Substitutions in a minibinder against CmtR

The target was CmtR, the Cd(II)/Pb(II)-sensing metalloregulatory transcriptional regulator of Timonella senegalensis.

Target sequence: MLTIASRLDVMNRLGRAMADPTRSRILITLLDGPNYPAVLSRELGLTRSNVSNHLTCLRDCGIVVAEPEGRQTRYVISDLHLSAALTALLDVTLAVDAQAPCIDSSCSVPGCCQKGVDA

Starting design, a minibinder of 91 residues: GKTAADVFKEAAEKFIKAFEDIYGKDKPKVKAVVAAAYELVDAFKKDGKKDEELFKKLGAEMKKVDPKAASYYDMLKANARRRIDEFKKNN

A model of the two together, with the target as the first chain:
């Protein structure tokens, strides 16, 4: 049964999906239009089972829709606002220090990665 | 009661709203996309079939708005099929 995810749930699902580099590569490729596990596997240099597993995760999160097409399965991004948002996201510029961990228990940035910080 | 044609119309209207939000509902080219989408709804209501030529027309109208949008009809097509399949399982 299909239901509508809350706005917070959408944010969290998308965040979890993008946290994996392979799923992010697949999502970026799907911004160019519908695609297939075999093509993604070849184009991205990934195993067929790896691609299929990631596409299943994306489908189960509601991010992509699977459509049968003969003996293949065609995948498309599920929502037009999502495509527009991901397209805009790719234009973001981050100035980063390659030597600084992004999220790390040894991070010295106050309030960033430290656990158990009281008020 | 609710029919498969009602489910298709709901999917199309959700798509239309998103397209209007992104590209601006008052622009003539956007209105042409909306008209093409409702032509699909009317065709589906008449004979219960997705008209491939009308989907291609929808894509052509989308391309006039944004060249990158020409394939967005695939989102409507896939979402409508999924919703109709779910409707049939539950009814």
């Amino acid at each position: 049964m299909l239901t509508i995810a809350s706005r917070l749930d959408v944010m969290n699902r998308l965040g979890r999906a993008m946290a994996d580099p392979t799923r992010s590569r697949i999502l970026i490729t799907l911004l160019d239009g519908p695609n297939y596990p075999a093509v993604l596997s070849r184009e991205l240099g990934l195993t067929r089972s790896n691609v299929s597993n990631h596409l299943t995760c994306l489908r189960d999160c509601g991010i992509v829709v699977a459509e049968p097409e003969g003996r293949q399965t065609r995948y498309v991004i599920s929502d037009l606002h999502l495509s527009a948002a991901l397209t805009a996201l790719l234009d973001v510029t981050l100035a980063v220090d390659a030597q600084a961990p992004c999220i790390d228990s040894s991070c010295s940035v106050p309030g960033c990665c430290q656990k158990g910080v009281d008020a | 009661g609710k029919t498969a044609a009602d489910v298709f119309k709901e999917a199309a209207e959700k798509f239309i709203k998103a397209f209007e939000d992104i590209y601006g509902k008052d622009k003539p080219k956007v209105k042409a996309v909306v008209a093409a989408a409702y032509e699909l709804v009317d065709a589906f209501k008449k004979d219960g079939k997705k008209d491939e030529e009308l989907f291609k027309k929808l894509g052509a109208e989308m391309k006039k708005v944004d060249p990158k949008a020409a394939s967005y009809y695939d989102m409507l097509k896939a979402n409508a099929r999924r919703r109709i399949d779910e409707f049939k399982k539950n009814n």

Every structure and outcome here was computed, and none was measured.

When A18→E was introduced into the starting design in trial 1, predicted binding held about steady. On binder helix 1, alanine had rested against target L80 and H81. Glutamate kept those contacts and hydrogen-bonded to the L80 backbone, but it lay near the like-charged target D79, and binder I22 lost touch with L80. Gains and losses may have cancelled. The starting design remained the current lead.

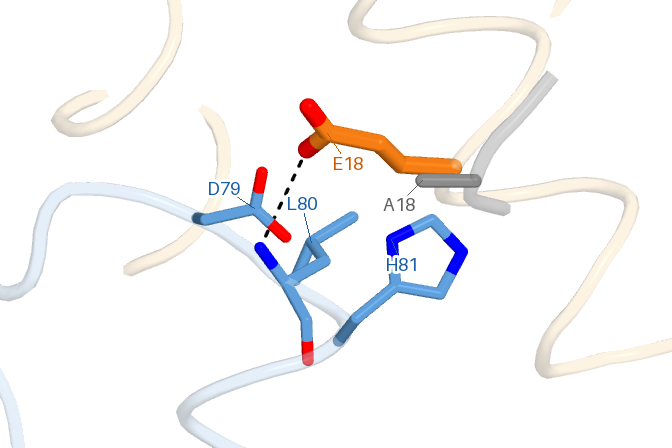
A18→E, with the old side chain in gray, the new one in orange, and target D79, L80 and H81 in blue. Throughout, dashed lines are the polar contacts of just the one model drawn; the text counts only contacts that most of the models share.

By the model's reckoning, the R82→L variant of trial 2 was a weaker binder than the current lead. The arginine, on helix 4, had lain against target L2 and V65. Leucine might seem a natural partner for these nonpolar residues, but the variant could not be placed reliably on the target. Perhaps arginine's reach mattered.

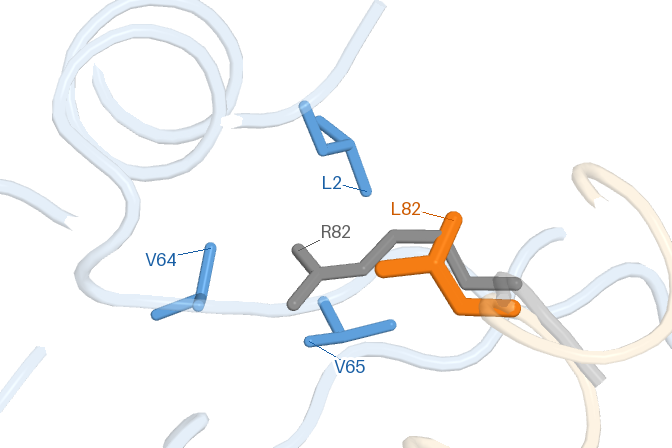
R82→L beside target L2, V64 and V65.

For the binder carrying M75→T and E86→R in trial 3, predicted association was strongly disfavored relative to the current lead. On helix 4, M75 had nestled against target I77 and L80, while E86 touched target M1 and L2 and hydrogen-bonded to the M1 backbone. Threonine is shorter and more polar than methionine, and arginine reverses glutamate's charge. No dependable complex emerged, and either substitution could have been responsible.

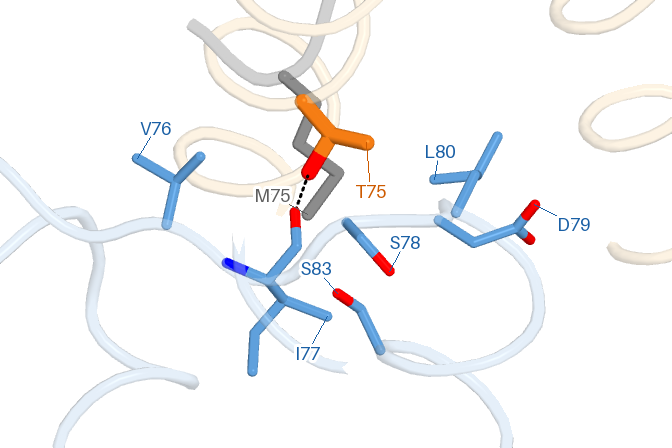
M75→T with target V76 through L80 and S83.

In trial 4, D21→Y on binder helix 1 greatly weakened predicted binding. Aspartate had sat against target H81 and formed a hydrogen bond with it. Tyrosine can also hydrogen-bond, but its hydroxyl lies at the far end of a rigid ring. The variant's position was uncertain, so a poor fit beside the histidine was only an inference.

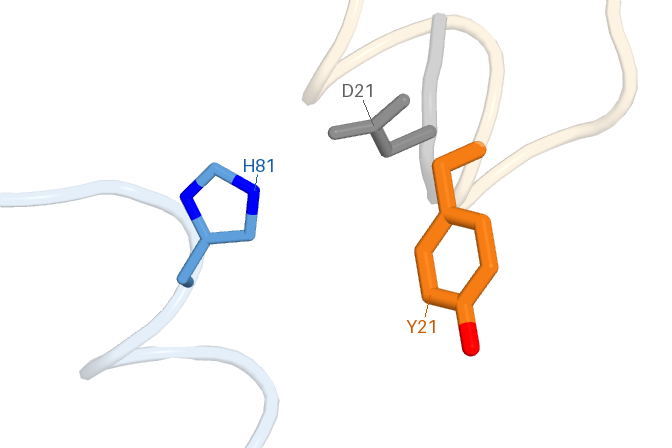
D21→Y next to target H81.

Trial 5 made two substitutions on helix 4, Y72→M and M75→F, and the computed outcome was a steep decline. Both original residues had touched target L80, and M75 also reached target I77. The replacements were hydrophobic, yet gave no convincing binding mode. Shape probably mattered around L80 as well as nonpolar character, although the two effects could not be separated.

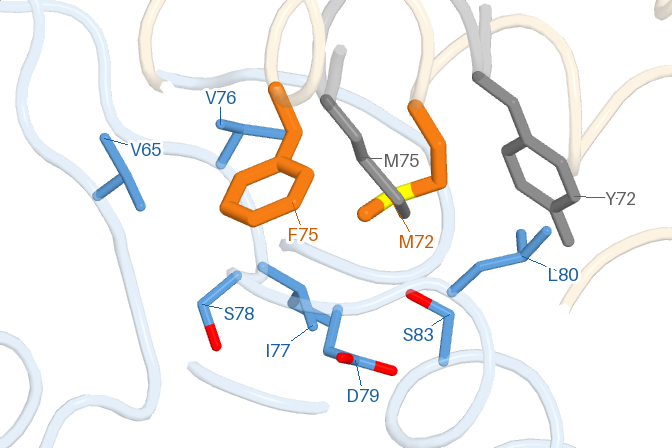
Y72→M and M75→F near target V65, I77 and L80.

When E86→M was introduced into the current lead in trial 6, predicted binding declined. Methionine could not reproduce glutamate's hydrogen bond to the backbone of target M1, and it put a long nonpolar chain beside target M1 and L2. With no trustworthy structure for the variant, the old contacts did not establish the cause.

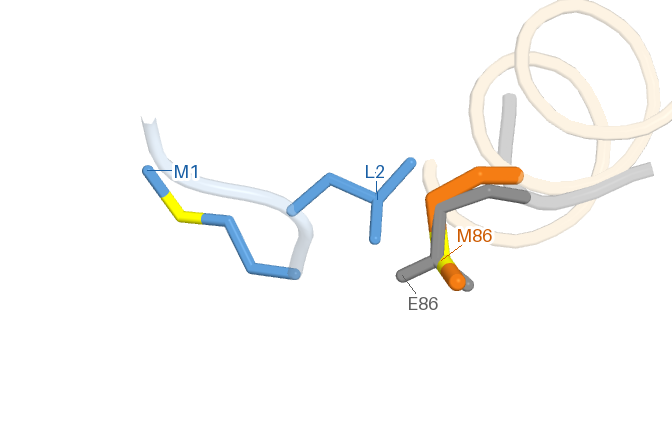
E86→M beside target M1 and L2.

The model judged the F15→H variant of trial 7 a far weaker binder than the current lead. This helix 1 phenylalanine had leaned on target L80. Histidine is smaller and more polar, so it plausibly made a poorer neighbor for leucine or disturbed the binder's own core. Its new contacts could not be determined.

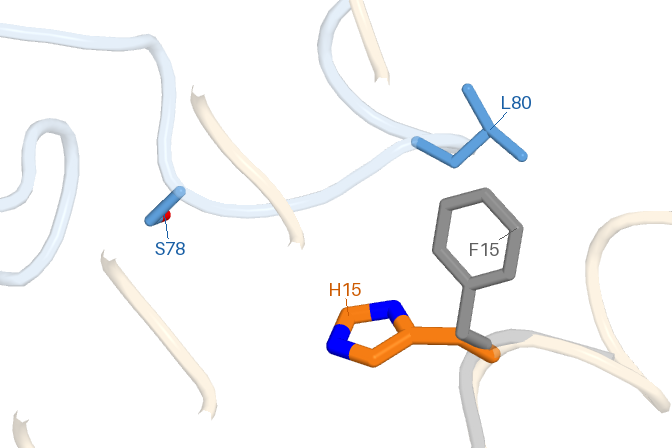
F15→H near target S78 and L80, with the variant overlaid on the earlier design's pose.

With F15→Y and E86→M in trial 8, modelled association was heavily disfavored, and the binder found no well-defined position. Tyrosine added a hydroxyl to the ring that had met target L80, while methionine again replaced the contact with the target's first residues. E86→M alone had cost less, which suggested that position 15 also tolerated this polar group poorly.

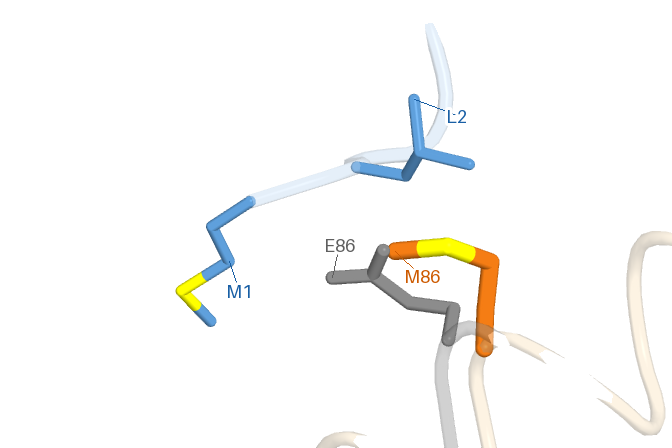
E86→M with target M1 and L2.

In trial 9, A18→E, S71→D and K77→R together sharply weakened predicted binding. A18 had contacted target L80 and H81. On helix 4, S71 had only grazed target G33 and P34, and K77 had scarcely reached target E67. The variant had no reliable placement, and those slight original contacts did not explain so large a loss. The starting design was still the current lead.

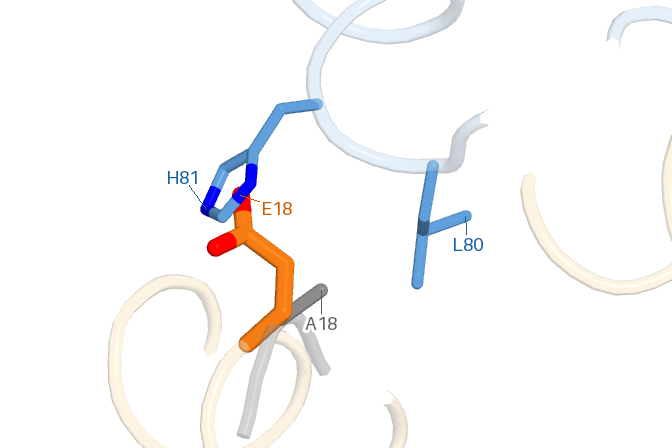
A18→E by target L80 and H81, with the variant superimposed on the earlier design's pose.

Trial 10 combined I22→M and R81→K, and the predicted result was a large decline. I22, on helix 1, had fitted against target L80, H81 and A84, while R81, on helix 4, formed a salt bridge with target E67. Methionine gave up isoleucine's branched shape, and lysine kept the charge without arginine's broad guanidinium group. The complex was too uncertain to show which mattered.

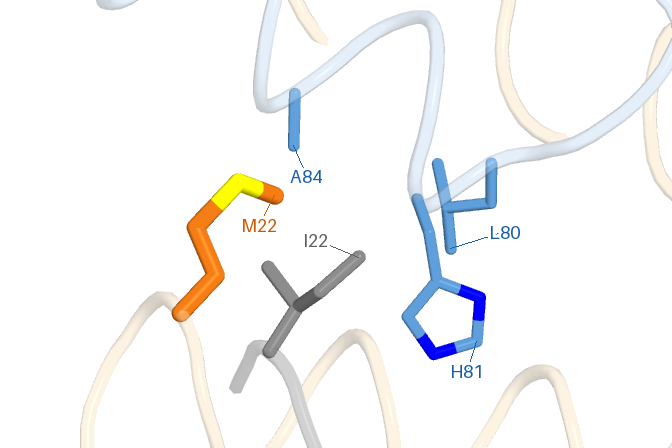
I22→M facing target L80, H81 and A84.

When R81→M and R82→K entered the current lead in trial 11, computed binding fell steeply. Methionine removed the charge that had paired with target E67, and lysine replaced the arginine lying against target L2 and V65. No credible arrangement was found. Keeping a positive charge at 82 was not enough to preserve binding in this pair.

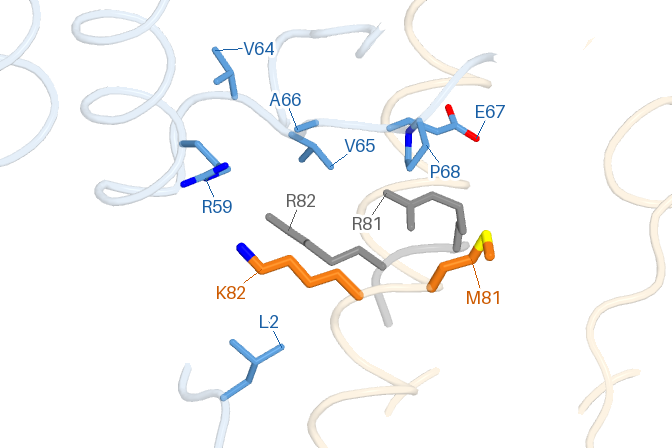
R81→M and R82→K near target L2, V65 and E67.

By the model's estimate, the R82→E variant of trial 12 bound more weakly than the current lead, and its placement was unresolved. Glutamate offered a shorter, negatively charged chain to target L2 and V65. Since uncharged leucine had also lost ground, the simplest inference was that arginine's length and shape suited this spot.

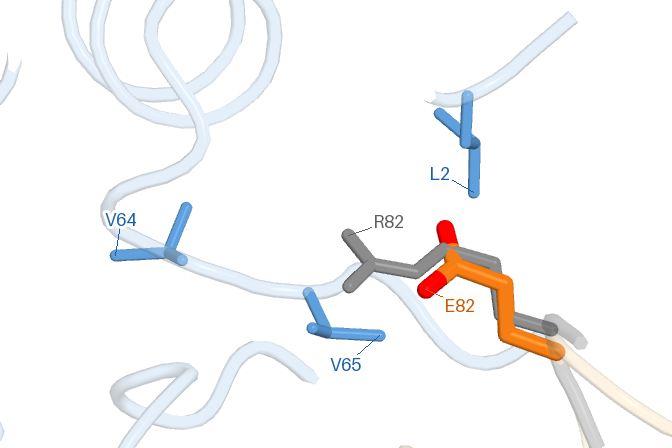
R82→E beside target L2, V64 and V65.

For the binder carrying A18→E and K77→R in trial 13, predicted association was favored, and it became the current lead. E18 again hydrogen-bonded to the target L80 backbone, touching L80, H81 and D79 despite the last one's negative charge. Where lysine had merely brushed target E67, R77 lay against it and formed a salt bridge, although the positive target R74 was close. A18→E alone had been neutral, so the gain probably came from R77, alone or with E18. Trial 9 differed only by S71→D, which was therefore unfavorable in that setting.

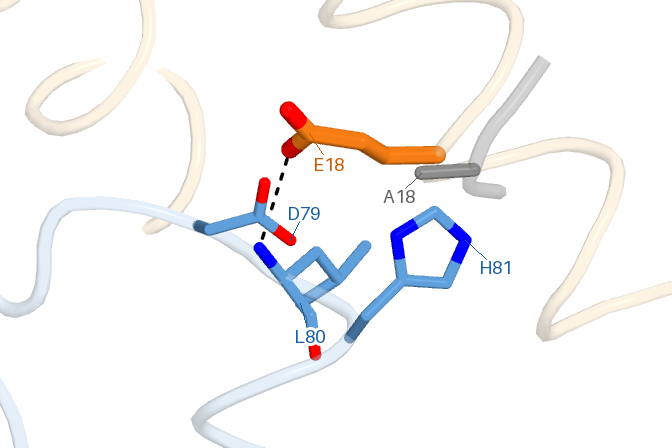
A18→E with target D79, L80 and H81.

In trial 14, D74→F on binder helix 4 strengthened predicted binding and was carried forward. Aspartate had touched target P34 and formed a salt bridge with target R74. Phenylalanine lay against both, and an aromatic face generally suits a proline ring and an arginine side chain. Nearby contacts shifted as well: binder M75 gained target V76, and binder N79 gained target V65. Binder A78 lost contact with target E67, binder R81 lost its salt bridge to it, and binder R82 left V65. The new packing apparently outweighed these losses.

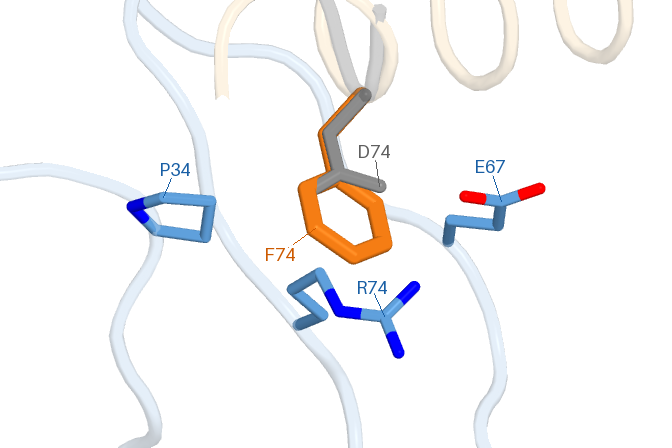
D74→F among target P34, E67 and R74.

Trial 15 made the substitution R77→F, and the computed outcome was a severe decline, with no clear binding mode. Phenylalanine removed the like-charge encounter with target R74, but also the salt bridge to target E67. That pairing may have been especially valuable now that binder R81 no longer supplied one.

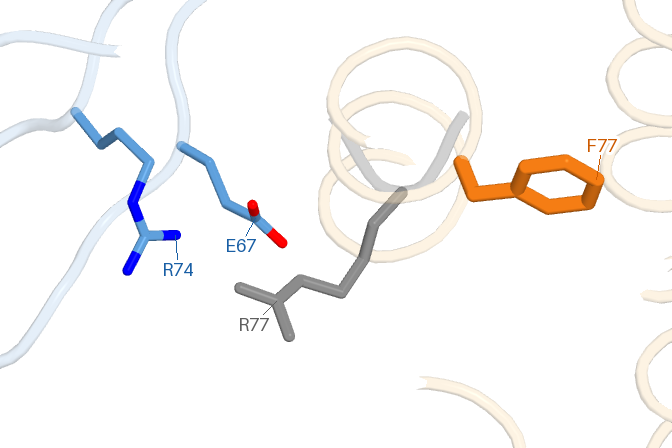
R77→F near target E67 and R74, with the variant overlaid on the earlier design's pose.

When R82→P was introduced into the current lead in trial 16, predicted binding dropped sharply and the complex became uncertain. Arginine had still been in contact with target L2. Proline lacks both its reach and the backbone NH needed for helical hydrogen bonding, so it probably distorted helix 4 as well.

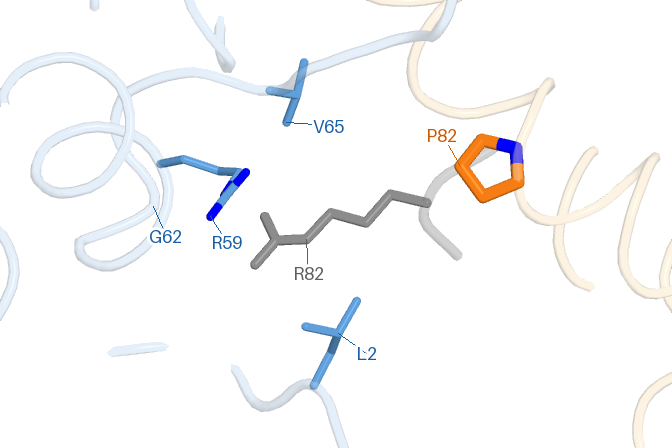
R82→P near target L2 and V65, with the variant superimposed on the earlier design's pose.

The model rated the M75→Y and R82→W variant of trial 17 a much weaker binder than the current lead. M75 had fitted against target V76 and L80, and R82 against target L2. Two flexible chains became bulky rings, and no dependable structure resulted. Crowding was plausible, but could not be assigned to either position.

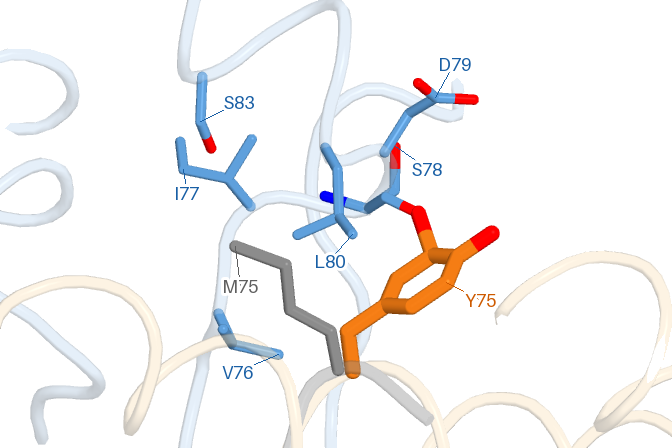
M75→Y with target V76 through L80 and S83.

With S71→D, Y72→L and E86→A on helix 4 in trial 18, predicted association was favored, and this variant became the current lead. D71 kept serine's contact with target P34, and L72 kept tyrosine's with target L80. A86 retained target L2 but gave up M1 and its backbone hydrogen bond, so that bond was dispensable here. Binder M75 also gained target S78 and D79. Smaller side chains may have let the helix settle better, but no single substitution could be credited. S71→D, unfavorable in trial 9, was accommodated in this new context.

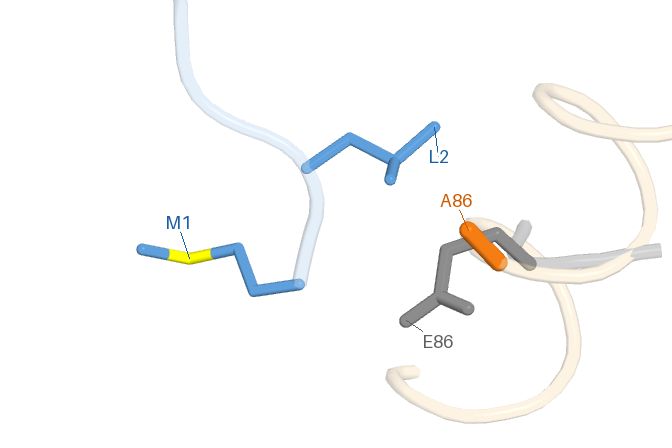
E86→A beside target M1 and L2.

In trial 19, Y23→W on binder helix 1 greatly weakened predicted binding, and the current lead was retained. Tyrosine had made only glancing contact with target L80, which did little to explain the result. The larger ring might have crowded L80 or the binder's core, but the variant could not be positioned with any certainty.

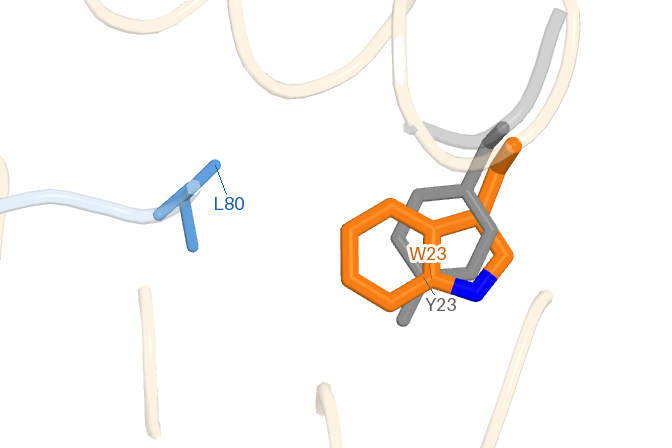
Y23→W near target L80.

The best design overall came from trial 18 and carried A18→E, S71→D, Y72→L, D74→F, K77→R and E86→A. It was predicted to bind far better than the starting design, and its interface was modelled with confidence.

Final sequence: GKTAADVFKEAAEKFIKEFEDIYGKDKPKVKAVVAAAYELVDAFKKDGKKDEELFKKLGAEMKKVDPKAADLYFMLRANARRRIDAFKKNN

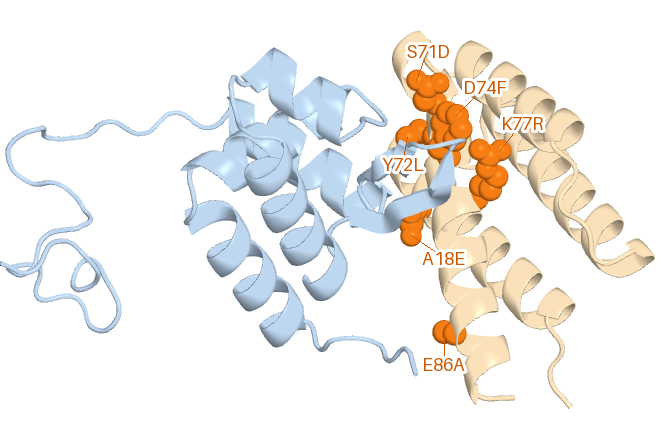
The final complex, with the target pale blue, the binder pale orange, and side chains that differ from the start as orange spheres.

The predictions favored a closely fitted, mostly nonpolar surround for target L80, supplied by binder F19, I22, L72 and M75. Flexible M75 spanned target V76 through L80, and every variant replacing it lost ground, although each carried a second substitution. Around this patch, the modelled interface used polar partners: positive binder K14 for target D79, short acidic D21 for target H81, and E18 and N79 for the backbone of target L80 and S78, respectively.

Along helix 4, the predictions favored an aromatic ring at binder 74 against target P34 and R74, and arginine at 77 to pair with target E67. They also favored keeping arginine at 82 beside target L2, while small side chains served at 78, against target V65 and E67, and at 86. They argued against polar rings at binder 15, larger rings at 21 and 23, phenylalanine at 77, methionine at 86 and proline at 82. Substitutions also needed to be judged in combination, since the same residue could appear in both a predicted loss and a predicted gain.